The target is a DUF1825 domain-containing protein, or possibly one domain of it, and the site on it is mostly helical.

Target sequence: MSFFQSELVRGDIQEMIELQQFCFRSAMNFVLLNDERKLDYIDKLELLIEKQKLFHFRIKLSEDPEAKSVLESMKQGIVMLGATPDMTIEEMFDELLEKVVVMRQQLEAKG

Starting nanobody sequence: DVQLVESGGGLVQPGGSLRLSCAASGDTSSILVTGWYRQAPGKQRELVATISKGGSTDYADSVKGRFTISRDNAKNTVYLQMNSLRPEDTAVYYCNALLLEFGLLFALYWGQGTLVTVSS

Every structure and outcome here is computed, and none has been measured in a laboratory. Numbering runs sequentially along each chain, without an antibody scheme.

At the start, the binder's CDR1 residues L32 and V33 rest on target F4, while CDR2 hydrogen-bonds to target Q5 and E66. In CDR3, L98 meets target I13, L104 lies against target M74, G77, I78 and L81, and F106 sits among target F4, I13, M16, I17, F55 and M74. All substitutions are in the binder, and each variant is compared with the incumbent, the best design so far.

For L104F, predicted binding to the target is much lower. Of the leucine's partners, the phenylalanine keeps only target L81. The rigid ring apparently fails to settle into this hydrophobic patch in the starting loop.

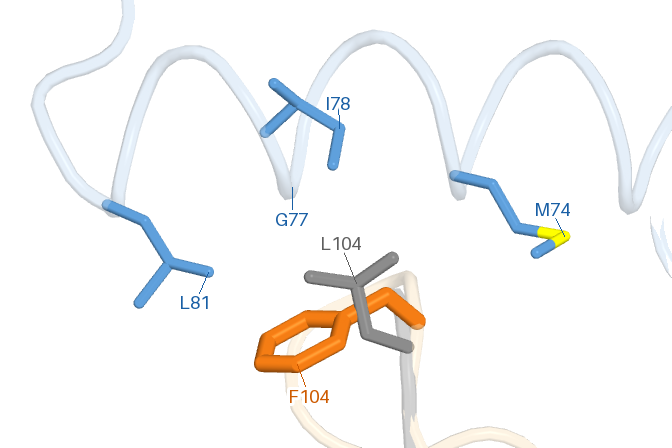
L104F beside target M74, G77, I78 and L81, with the old side chain gray, the new one orange and target residues blue. The close-ups each come from a single predicted structure, whose polar contacts are dashed; some don't hold up in repeat predictions, and the text doesn't count them.

With L104F+L105F, the binder is predicted to grip better, and this becomes the incumbent. F104 now contacts target G77, I78, L81 and M92. Where L105 only grazed target Q20, F105 lies against Q20 and F24. Since L104F alone fares badly, L105F makes the difference, perhaps by helping to seat the neighboring ring.

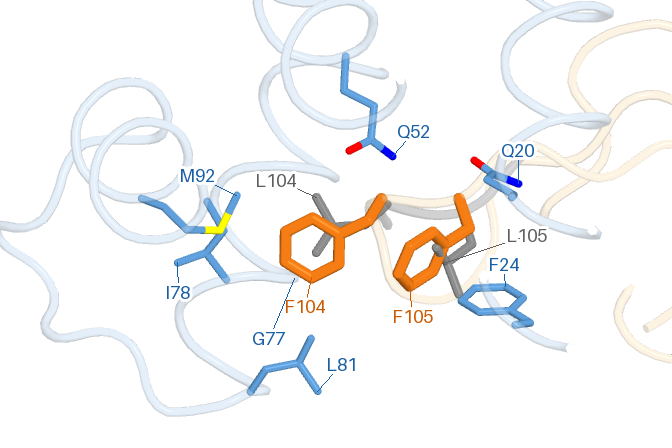
L104F+L105F with target Q20, F24, G77, I78, L81 and M92.

The predicted affinity of the L98S variant comes out far behind the incumbent's. Leucine covers target I13, whereas the serine variant cannot be placed reliably on the target. A small polar side chain probably leaves an important hydrophobic contact unfilled.

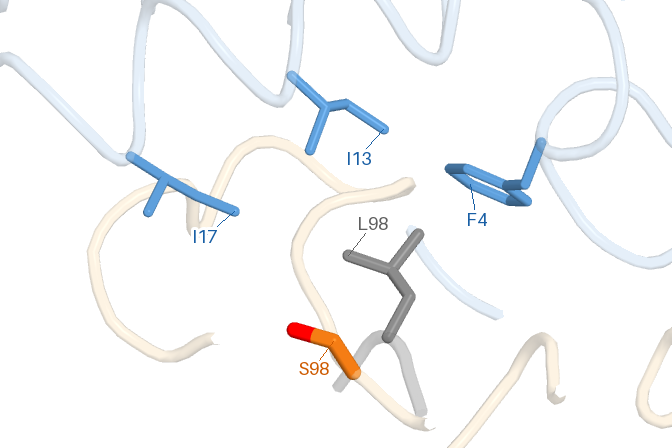
L98S laid onto the earlier design's pose, near target F4, I13 and I17.

For T57I+L100N, computed binding is much lower. Binder T57 only brushes target Q5, and L100 lightly touches target V70, S73 and M74. The variant's pose is uncertain, and such faint contacts do not explain so large a loss.

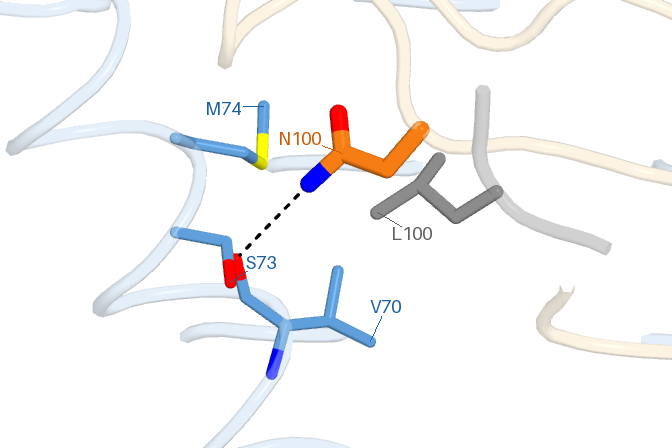
L100N near target V70, S73 and M74.

With T50I+F104A+F105L+F106L, the modelled grip is far worse, and no dependable pose emerges. Isoleucine cannot make T50's hydrogen bond to target Q5, and three CDR3 rings give way to smaller side chains. Lost hydrophobic coverage is a likely cause, though the substitutions cannot be separated.

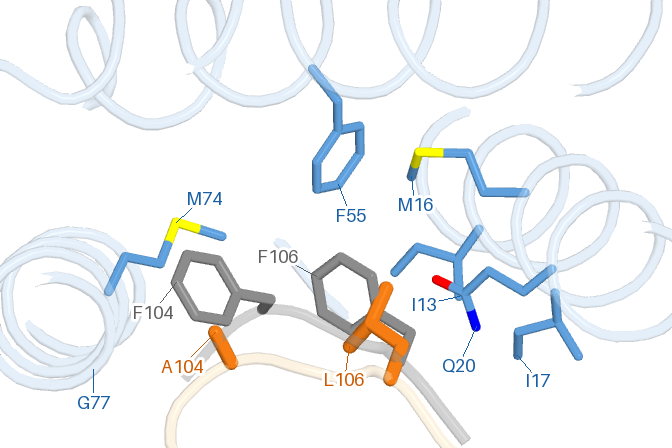
F104A and F106L laid onto the earlier design's pose, near target I13, M16, I17, F55, M74 and G77.

The I51V+D58S+G103V+F104P variant comes out far behind in predicted affinity. Its placement is unresolved. Binder I51, D58 and G103 have only glancing contacts to lose, but F104 covers target I78, L81 and M92. Removing that ring while stiffening the loop with valine and proline may distort CDR3.

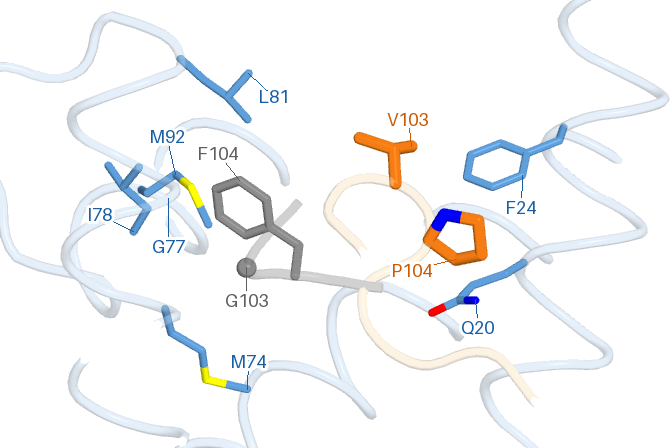
F104P and G103V laid onto the earlier design's pose, near target M74, G77, I78, L81 and M92.

For S56R+L98F+G103L+F105L, expected binding is much lower. R56 gains salt bridges to target D64 and E66 but loses serine's hydrogen bond to the M1 backbone and one of those to Q5. F98 and L103 widen their contacts, while L105 loses target F24. The added contacts evidently do not compensate, and no single cause stands out.

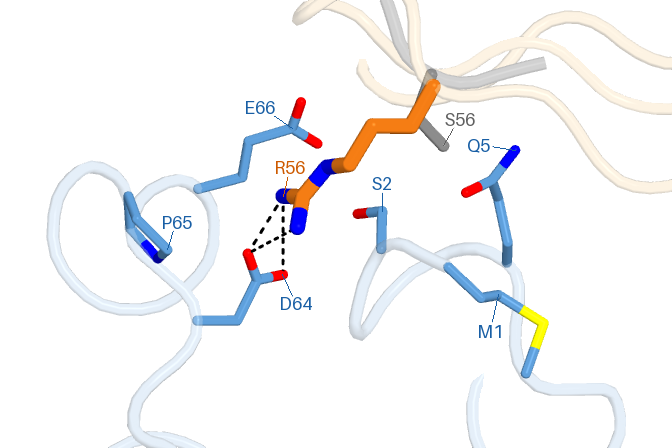
S56R with target M1, S2, Q5, D64 and E66.

With S56D+F104V, the binder is predicted to grip worse. D56 keeps only its backbone hydrogen bond to target Q5 and brings a negative charge close to target E66. The shorter V104 retains target G77 and L81 but loses I78 and M92. Repulsion and shallower packing could both contribute.

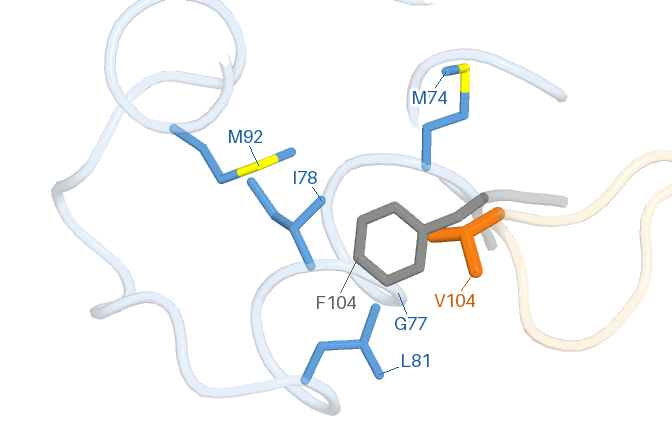
F104V with target M74, G77, I78, L81 and M92.

The computed affinity of the L108D variant comes out ahead, making it the incumbent. Leucine only skims target Q14 and I17, while aspartate rests against I17; elsewhere, binder F105 loses target F24. These contacts hardly explain the gain, although an acid may suit the neighborhood of positively charged target R10.

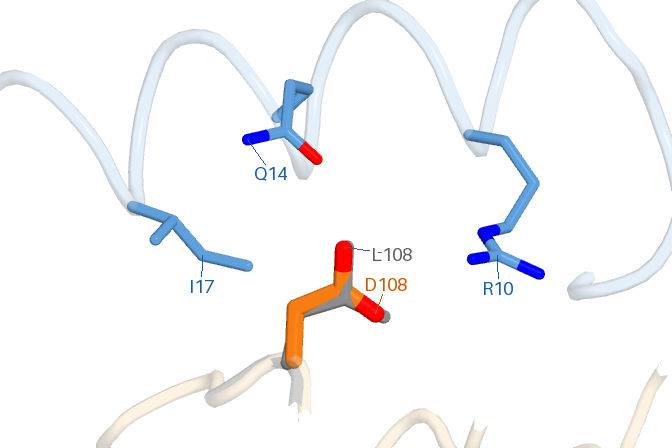
L108D near target R10, Q14 and I17.

For S52Y+G103N, predicted binding is much lower. Y52 leans on target S2 and E66 but loses serine's hydrogen bond to E66, and N103 meets target S73. Binder S56 also loses hydrogen bonds to target M1 and Q5, suggesting that the bulky tyrosine displaces CDR2.

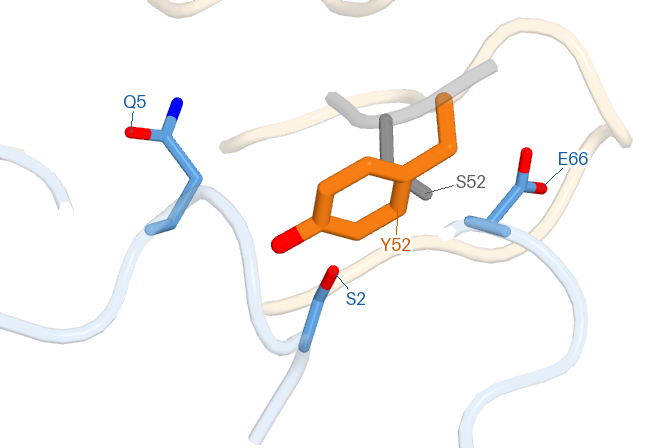
S52Y with target S2, Q5 and E66.

With S56Q, the modelled grip is about the same, and the incumbent stays. Glutamine still touches target M1 and keeps the backbone hydrogen bond to Q5, but loses serine's other hydrogen bonds to both. Those bonds therefore seem dispensable here.

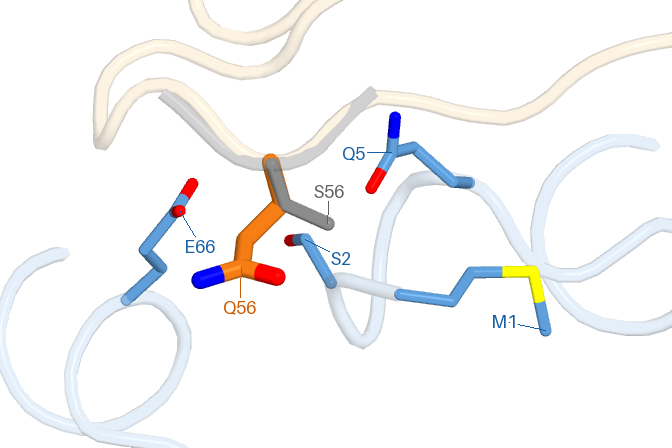
S56Q with target M1, S2, Q5 and E66.

The D58N+L98F+L100V+F104I variant comes out about even in predicted affinity and is not kept. In the incumbent, F104 now reaches target Q52, M92 and F93; isoleucine trades these for M74 and G77. N58 meets target M1, V100 keeps V70, and F98 extends from I13 to R10 and I17. Gains and losses may cancel.

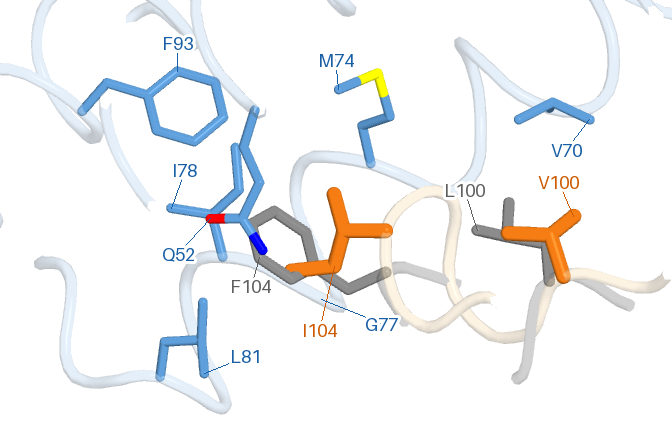
F104I and L100V with target Q52, V70, M74, G77, I78, L81 and F93.

For G55Y+N96D+L98E+D108F, computed binding is much lower. Y55 finds no lasting partner, although D96 forms a salt bridge with target R10 and F108 spreads over R10, I13, Q14 and I17. E98 puts a charge against hydrophobic target I13, and binder F106 loses target F4. That charge is a plausible liability, but it is not tested alone.

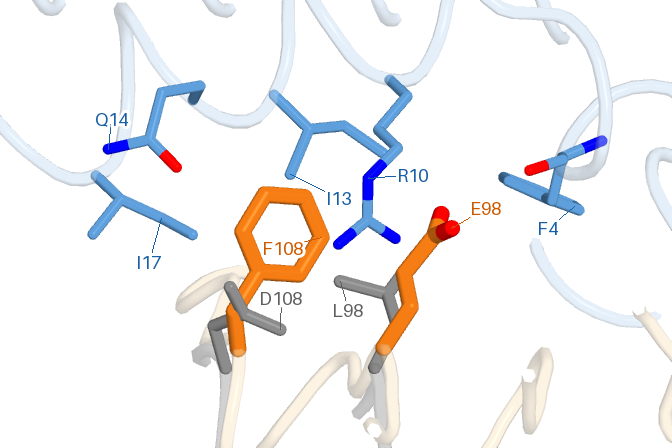
D108F and L98E with target F4, R10, I13, Q14 and I17.

With S29F+T57I+L100N+F104W, the binder is predicted to grip better, and all four are carried forward. W104 keeps the phenylalanine's partners, adds target H56, M74, G77 and I89, and hydrogen-bonds to the M74 backbone. F29 has no stable contact, I57 grazes target Q5, and N100 loosens contact with V70. The indole, with its larger surface and donor NH, is the likeliest source of the gain, though it is not isolated. T57I+L100N, costly earlier, is tolerated in this setting.

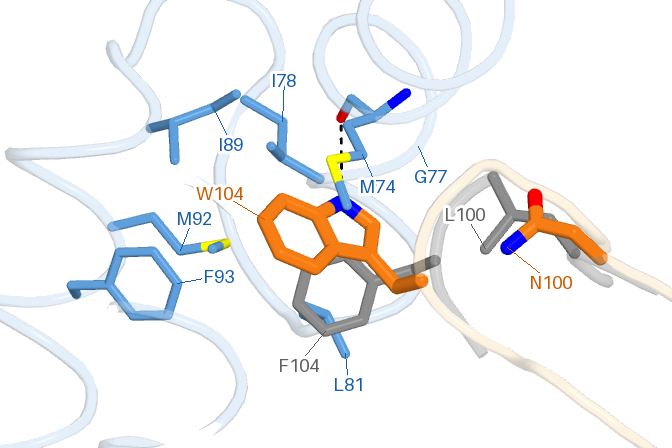
F104W and L100N with target M74, G77, I78, L81, I89, M92 and F93.

The expected affinity of the S52N+F106V variant comes out far behind. No trustworthy pose remains. Binder S52 hydrogen-bonds to target E66 in the incumbent, and F106 spans target F4, I13, M16, I17 and F55. Valine is probably too small for that cluster, though asparagine may also disturb CDR2.

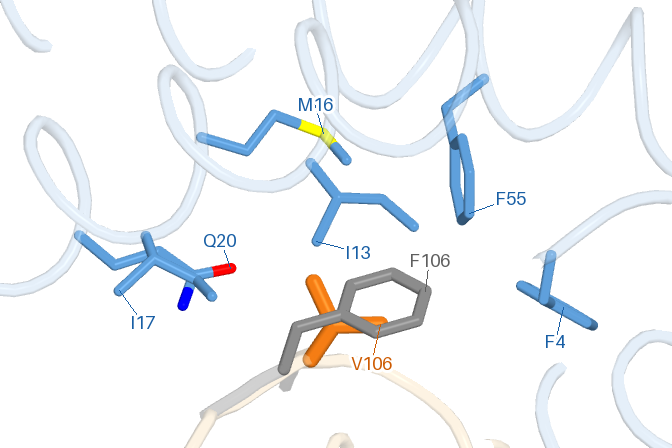
F106V with target F4, I13, M16, I17, Q20 and F55.

For S52K+S56M+L98Q+W104L, predicted binding is much lower. The variant has no convincing placement. It removes both serine hydroxyls from the CDR2 network, puts a polar side chain at the contact with target I13, and shrinks the tryptophan, so the loss may have several sources.

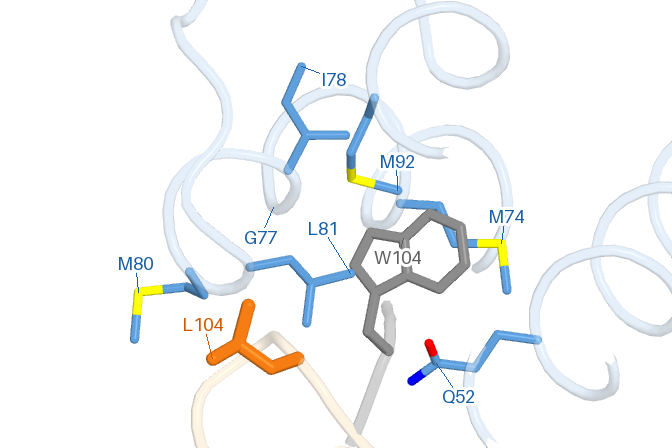
W104L laid onto the earlier design's pose, near target Q52, M74, G77, I78, L81 and M92.

The best design overall is S29F+T57I+L100N+L104W+L105F+L108D, predicted to bind far better than the start and modelled with a confident interface.

Final sequence: DVQLVESGGGLVQPGGSLRLSCAASGDTFSILVTGWYRQAPGKQRELVATISKGGSIDYADSVKGRFTISRDNAKNTVYLQMNSLRPEDTAVYYCNALLNEFGWFFADYWGQGTLVTVSS

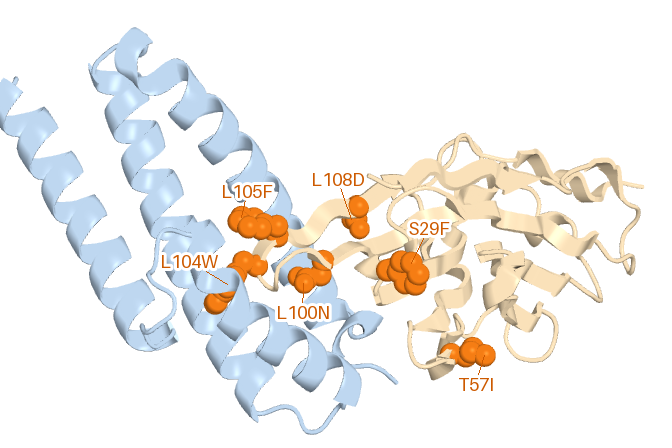
The whole final complex, with the target pale blue, the binder pale orange and side chains that differ from the start as orange spheres.

The predictions favor a hydrophobic, aromatic CDR3 with polar contacts on either side. Binder position 104 does best as tryptophan, reaching toward target I78, I89, M92 and F93 and donating a hydrogen bond to the M74 backbone. Its neighbor F105 appears to support an aromatic residue there and, with binder F102, ends up on target M80. F106 is best left in the cluster around target I13, M16 and F55, although it is never changed alone. Position 98 favors a sizeable hydrophobic side chain over target I13. Position 108 favors aspartate, which in the final model forms a salt bridge with target R10, alongside a hydrogen bond from binder N96.

In CDR2, the models favor keeping T50 and S52 for their hydrogen bonds to target Q5 and E66, with serine or glutamine at 56. They argue against small polar or charged residues at binder 98 and smaller side chains at 106. On evidence from combined substitutions, they also disfavor charge at 56, larger residues at 52 or in place of G103, and alanine, proline or valine at 104.